The target is a cupin from Thioalkalivibrio.

Target sequence: MRVITQNEHEFHPMGSDSDLEVCMVREAENGGISGFIRIRKGATLPRHRHIDAEETYMIKGRMDLGDGRIAQAGDYLVMDPDEVHEMVAMEDSLFFVTAHKGVEWL

Starting antibody Fv, numbered sequentially along each chain: VH: EVQLQESGPGLVKPSQSLSLTCTVTGYSITSPYPSNWLRQLPGNKLEWMGYIFFGLLKAYNPSLKRRISITRDTSKNQFFLQLNSVTTEDTATYYCARAWGKKELAMDYWGQGTSVTVSS VL: DIQMTQTTSSLSASLGDRVTISCRASQDIKKKLNWYQQKPDGTVKLLIYYASNLQSGVPSRFSGSGSGTDYSLTISNLDQDDIATYFCQQINSFFWTFGGGTKLEIK

Every structure here, and every gain, loss or tie, is computed rather than measured.

## Candidate 1

Arginine goes in place of heavy-chain Gly101, which grazes target Pro13, and tyrosine in place of light-chain Ser93, which grazes target Ser16. With both present, the target is predicted to be engaged far worse than by the starting design, our first reference. No reliable pose emerges. Two small residues become bulky, so crowding is plausible, though neither can be blamed alone.

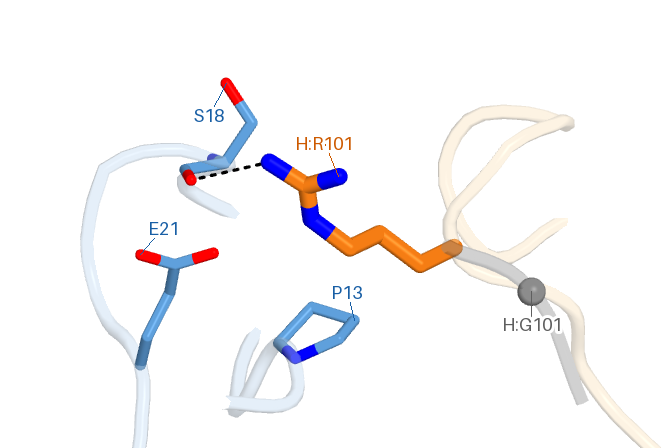
Arginine in place of heavy-chain Gly101 near target Pro13, Ser18 and Glu21, with the old residue gray, the new orange and the target's blue. The close-ups each come from a single predicted structure, whose polar contacts are dashed; some don't hold up in repeat predictions, and the text doesn't count them.

## Candidate 2

Tyrosine goes in place of heavy-chain Phe53, which lightly touches target Pro13, Met14 and Val22. The mutant looks like a step backward in predicted binding, and the reference stays. The added hydroxyl hydrogen-bonds to the backbone of target Pro13, so the contacts do not explain the loss.

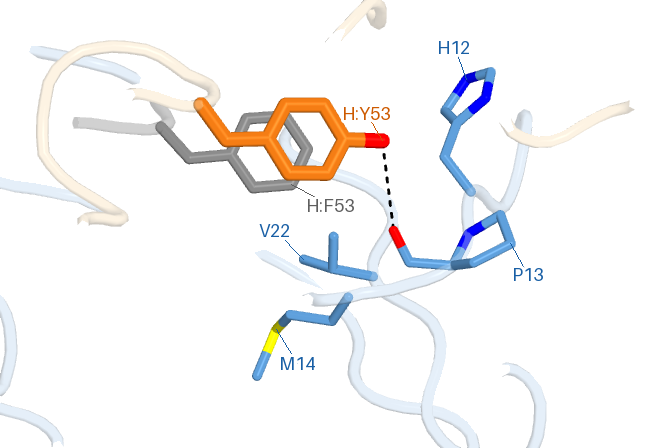
Tyrosine in place of heavy-chain Phe53, with target His12, Pro13, Met14 and Val22.

## Candidate 3

Tyrosine goes in place of heavy-chain Gly101, beside target Pro13, and histidine in place of light-chain Lys32, which forms a salt bridge with target Asp17. The computed effect on binding is positive, and this becomes the reference.

Heavy-chain Tyr101 packs against target His12 and Pro13 and hydrogen-bonds to His12, while light-chain His32 rests on target Ser16. Nearby packing shifts too: heavy-chain Phe53 gains target Met14, and heavy-chain Leu57 loses target Met24 and Ile33. The new contacts may outweigh the lost salt bridge, but the credit belongs to the pair.

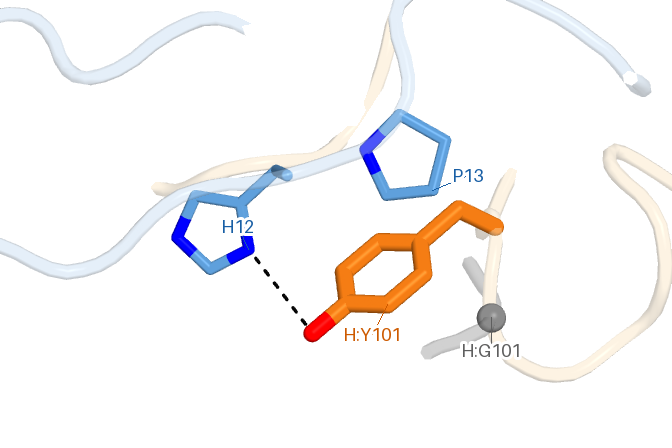
Tyrosine in place of heavy-chain Gly101, with target His12 and Pro13.

## Candidate 4

Leucine goes in place of heavy-chain Tyr51, which brushes target Met14 and Trp105, and serine in place of light-chain Asn92, which brushes target Ser16. Together they greatly weaken predicted binding, and neither is kept. The complex cannot be modelled with confidence. Either original residue may help shape its loop despite making little direct contact.

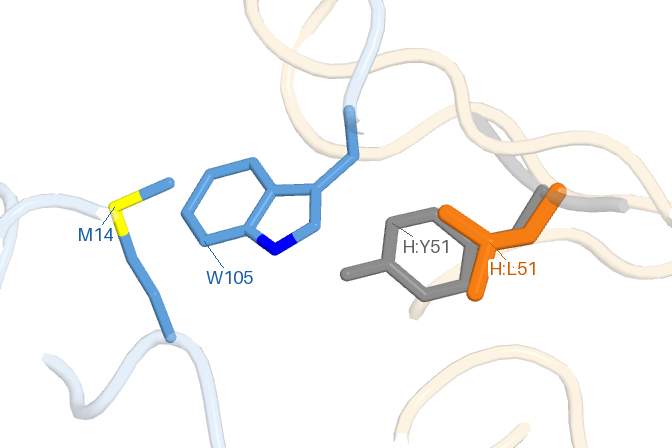
Leucine in place of heavy-chain Tyr51, with target Met14 and Trp105.

## Candidate 5

Glutamate goes in place of heavy-chain Gly55, just touching target Glu27, Ile33 and Lys101, and leucine in place of light-chain Phe95, which lies against target Trp105 and Leu106. This variant behaves in the model as a severely compromised binder and is dropped. Its placement is uncertain. The loop may need glycine's small size or backbone freedom, and losing the aromatic ring could also contribute.

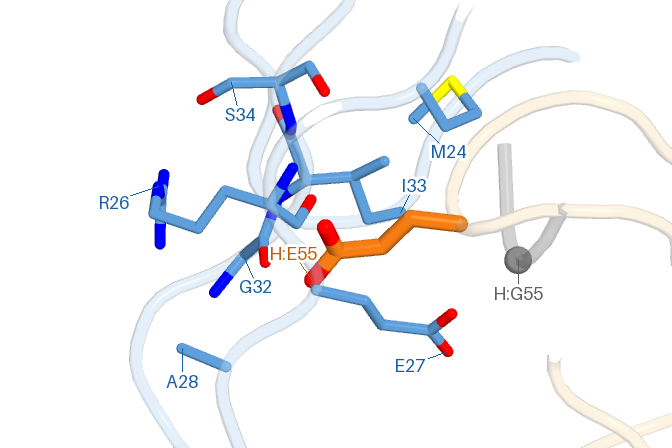
Glutamate in place of heavy-chain Gly55, laid onto the earlier design's pose near target Met24, Glu27 and Ile33.

## Candidate 6

Leucine goes in place of heavy-chain Phe53, which contacts target Met14, and proline in place of heavy-chain Leu56. That leucine packs against target Met24, Ile33 and Val97 and shares a backbone hydrogen bond with target Val103. Here's the takeaway: predicted binding deteriorates sharply, and the reference stands.

There is no trustworthy pose. Proline restricts the backbone and lacks an amide hydrogen, so it could disrupt pairing with the target's strand, although the other substitution may share the blame.

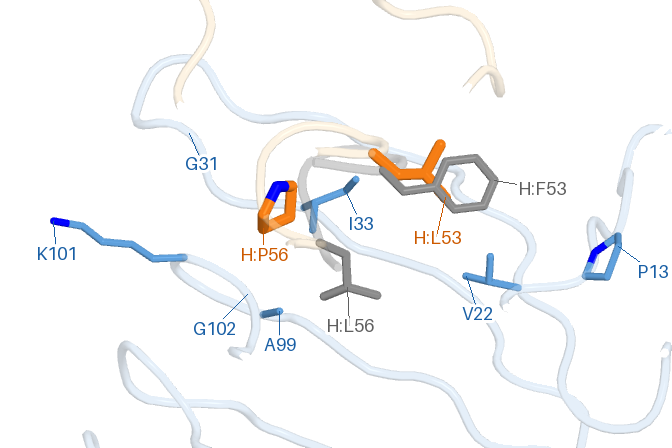
Proline in place of heavy-chain Leu56 and leucine in place of heavy-chain Phe53, with target Pro13, Val22, Ile33 and Gly102.

## Candidate 7

Isoleucine goes in place of heavy-chain Lys58, which touches target Ile51 and makes backbone hydrogen bonds with target Val103 and Trp105. Threonine goes in place of light-chain Ile91, at the fringe of target Ser16. With these substitutions, the target is predicted to be engaged better, and both enter the reference.

Heavy-chain Ile58 keeps the backbone bonds but not the Ile51 contact, heavy-chain Leu56 loses target Val97, and light-chain Thr91 remains peripheral. Added contacts therefore cannot explain the gain. One possibility is that β-branched isoleucine favors the extended backbone needed for strand pairing.

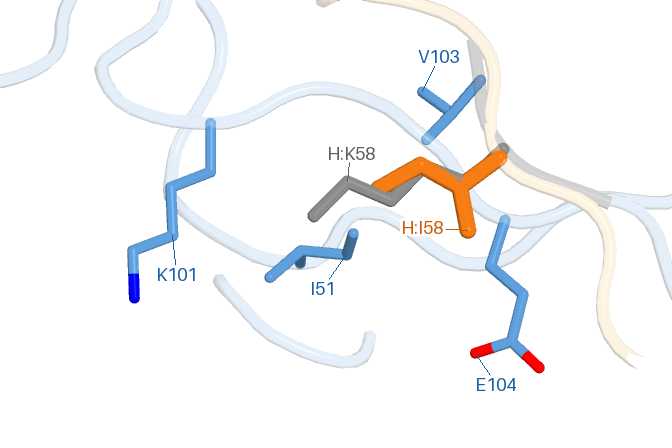
Isoleucine in place of heavy-chain Lys58, with target Ile51, Val103 and Glu104.

## Candidate 8

Tyrosine goes in place of heavy-chain Phe53, against target Met14, and methionine in place of heavy-chain Phe54, against target His12, Val22 and Met24. The mutant looks like an improvement in predicted binding and becomes the reference.

Heavy-chain Tyr53 keeps target Met14 and hydrogen-bonds to the backbone of target Pro13. Heavy-chain Met54 retains all three partners, while heavy-chain Tyr51 loses a hydrogen bond to target Trp105. The same tyrosine fared worse in candidate 2, so its value may depend on a flexible neighbor or on the substitutions adopted since.

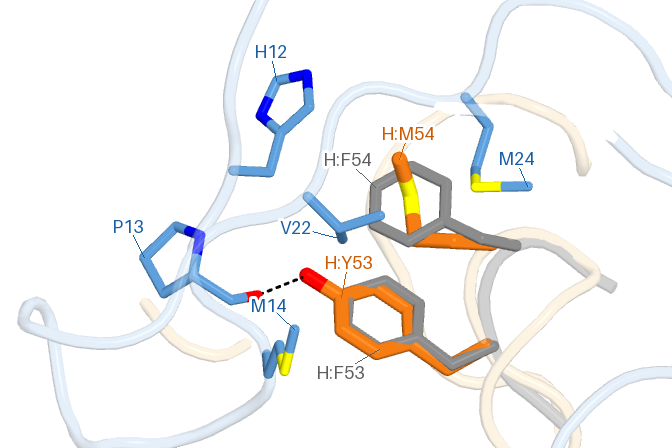
Methionine in place of heavy-chain Phe54 and tyrosine in place of heavy-chain Phe53, with target His12, Pro13, Met14, Val22 and Met24.

## Candidate 9

Leucine goes in place of heavy-chain Pro32, which rests on target His12, and asparagine in place of heavy-chain Tyr60, which rests on target Glu104. The computed effect on binding is negative, so both are discarded.

Heavy-chain Leu32 still meets target His12, and heavy-chain Asn60 hydrogen-bonds to target Glu104. A few contacts appear elsewhere, while heavy-chain Met54 loses target His12. Perhaps these gains do not repay the loss of proline's rigidity or tyrosine's broad surface.

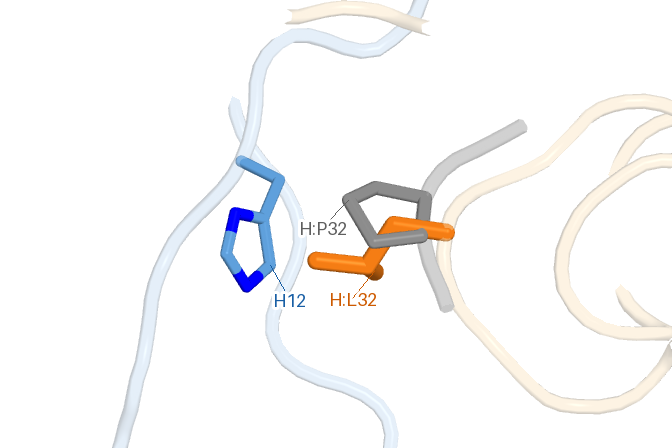
Leucine in place of heavy-chain Pro32, with target His12.

## Candidate 10

Serine goes in place of heavy-chain Gly55, which skims target Glu27 and Ile33, and arginine in place of heavy-chain Tyr101, which packs against target Pro13. The pair greatly weakens predicted binding and is not kept. No dependable pose is found. Both replacing this glycine and introducing this arginine have now accompanied two large losses, which makes each suspect without isolating either.

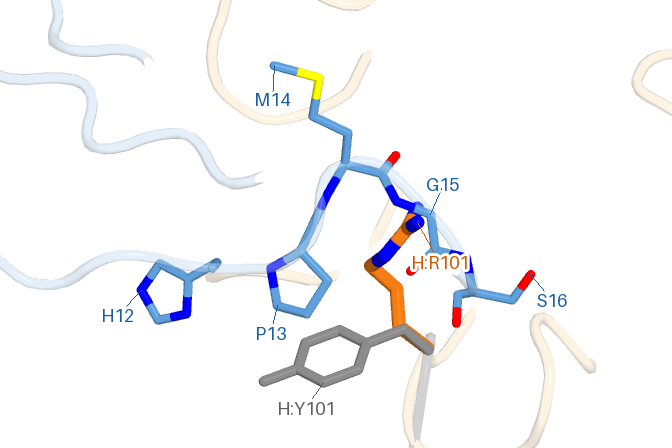
Arginine in place of heavy-chain Tyr101, laid onto the earlier design's pose near target His12, Pro13 and Met14.

## Candidate 11

Phenylalanine goes in place of both heavy-chain Met54 and heavy-chain Leu56. The methionine contacts target His12, Val22 and Met24; the leucine contacts target Met24 and Ile33 and pairs with the backbone of target Val103. The variant behaves in the model as roughly equivalent to the reference, which is retained.

Heavy-chain Phe54 keeps the same partners. Heavy-chain Phe56 preserves the old contacts and adds packing against target Ile37, Val97, Gly102 and Val103. This hydrophobic patch apparently accommodates a ring, though any benefit could be masked by the reversal at position 54.

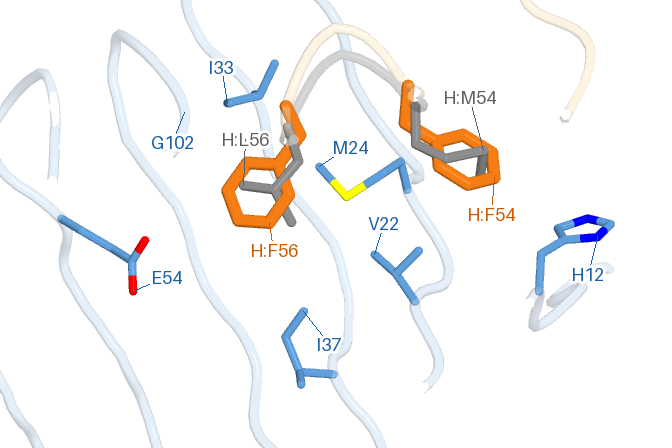
Phenylalanine in place of heavy-chain Leu56 and Met54, with target His12, Val22, Met24, Ile33 and Ile37.

## Candidate 12

Alanine goes in place of heavy-chain Tyr101, whose ring lies on target Pro13. Here's the takeaway: predicted binding holds about steady, and the reference keeps its tyrosine.

The alanine hardly reaches target Pro13, but light-chain His32 and Asn92 pick up target Ser16, and heavy-chain Ser75 meets target Glu29. The ring seems dispensable here, perhaps because other contacts compensate, which cautions against crediting it alone for candidate 3.

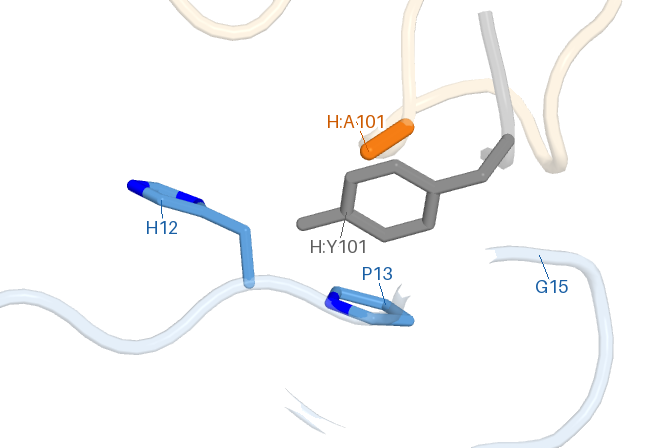
Alanine in place of heavy-chain Tyr101, with target His12, Pro13 and Gly15.

## Candidate 13

Proline goes in place of light-chain Phe94, which packs against target Pro46 and Trp105. With proline there, the target is predicted to be engaged worse, and the reference is unchanged.

The proline makes no lasting target contact. Heavy-chain Tyr53 trades packing on target Met14 for Pro13, and heavy-chain Tyr60 loses target Glu104. The cost may come from lost aromatic packing, a constrained loop, or both.

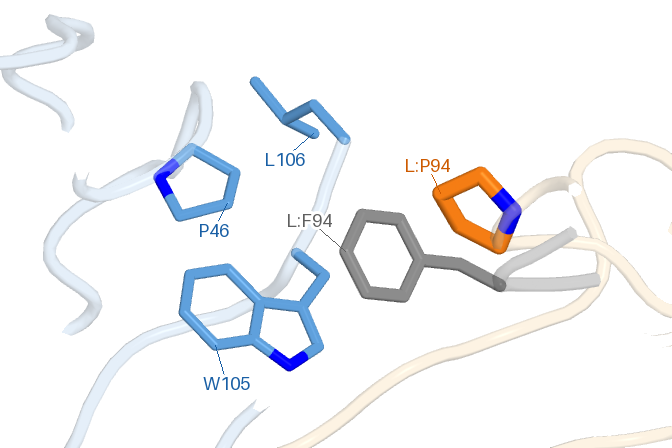
Proline in place of light-chain Phe94, with target Pro46, Trp105 and Leu106.

## Candidate 14

Phenylalanine goes in place of heavy-chain Pro34, which has no persistent target contact. The mutant looks like an improvement in predicted binding and becomes the reference.

The ring only brushes target Met14 and Gly15, and heavy-chain Met54 loses target His12, so direct contacts explain little. The substitution may instead support the surrounding antibody loops or relieve a backbone constraint.

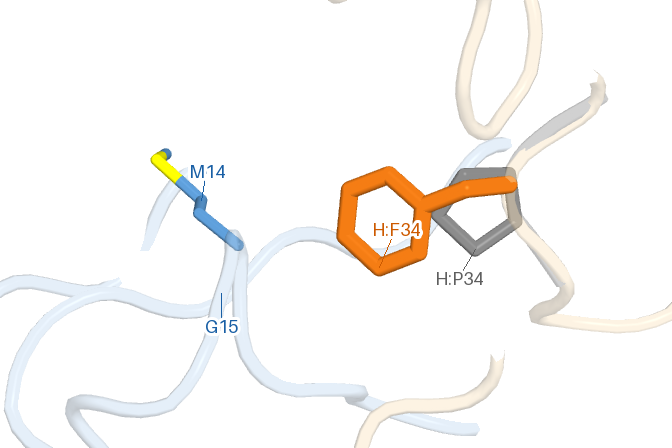
Phenylalanine in place of heavy-chain Pro34, with target Met14 and Gly15.

## Candidate 15

Phenylalanine goes in place of heavy-chain Leu57, which contacts target Met14 and Trp105, and asparagine in place of light-chain Phe94, which contacts target Pro46 and Trp105. The computed effect on binding is about neutral, and neither is adopted.

Heavy-chain Phe57 adds target Val22 and Val103, and heavy-chain Tyr51 packs against target Trp105. Light-chain Asn94 only grazes target Trp105 and Leu106. Extra heavy-chain packing may offset the missing light-chain ring, or asparagine may simply suit this loop better than proline does.

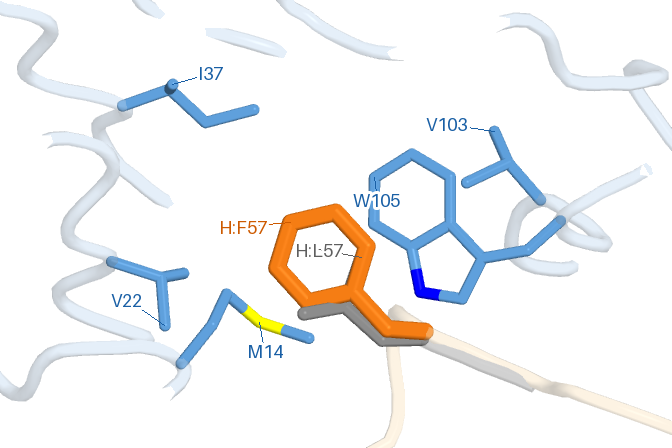
Phenylalanine in place of heavy-chain Leu57, with target Met14, Val22, Val103 and Trp105.

## What the predictions favor

Candidate 14 is the best design, with a confidently modelled interface and far better predicted binding than the start. It carries the substitutions to heavy-chain Phe34, Tyr53, Met54, Ile58 and Tyr101, and light-chain His32 and Thr91.

Final sequence: VH: EVQLQESGPGLVKPSQSLSLTCTVTGYSITSPYFSNWLRQLPGNKLEWMGYIYMGLLIAYNPSLKRRISITRDTSKNQFFLQLNSVTTEDTATYYCARAWYKKELAMDYWGQGTSVTVSS VL: DIQMTQTTSSLSASLGDRVTISCRASQDIKKHLNWYQQKPDGTVKLLIYYASNLQSGVPSRFSGSGSGTDYSLTISNLDQDDIATYFCQQTNSFFWTFGGGTKLEIK

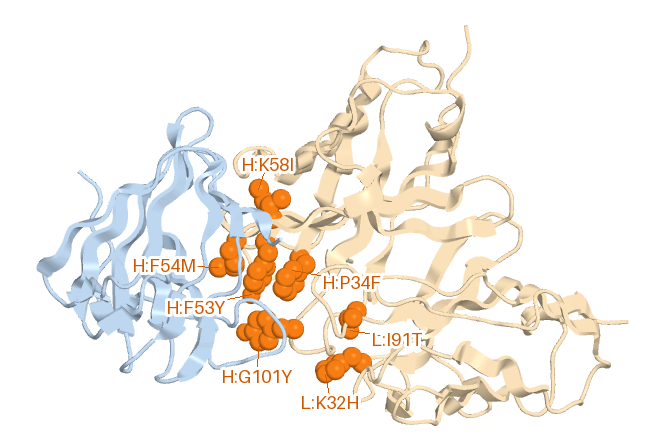
The final complex, with the target pale blue, the binder pale orange and side chains that differ from the start as orange spheres.

The predictions favor a second heavy-chain binding loop that pairs with the target's strand, through backbone bonds from positions 56 and 58 to target Val103 and Trp105. Hydrophobic side chains at heavy-chain 54, 56 and 57 cover target Met14, Val22, Met24, Ile33 and Trp105. Tyrosine at heavy-chain 53 adds a bond to the backbone of target Pro13, though its value depends on context.

Around this core, the favored design has phenylalanine at heavy-chain 34, tyrosines at heavy-chain 51 and 60 against target Trp105 and Glu104, and phenylalanines at light-chain 94 and 95 against target Pro46, Trp105 and Leu106. Heavy-chain 101 accepts tyrosine or alanine. Heavy-chain Arg66 and Arg72 form salt bridges with target Glu104 and Glu27, although neither arginine is varied.

The predictions argue against proline at light-chain 94. Less certainly, because these changes come in pairs, they disfavor proline at heavy-chain 56, arginine at heavy-chain 101, leucine at heavy-chain 51, 53 or light-chain 95, and replacing heavy-chain Gly55.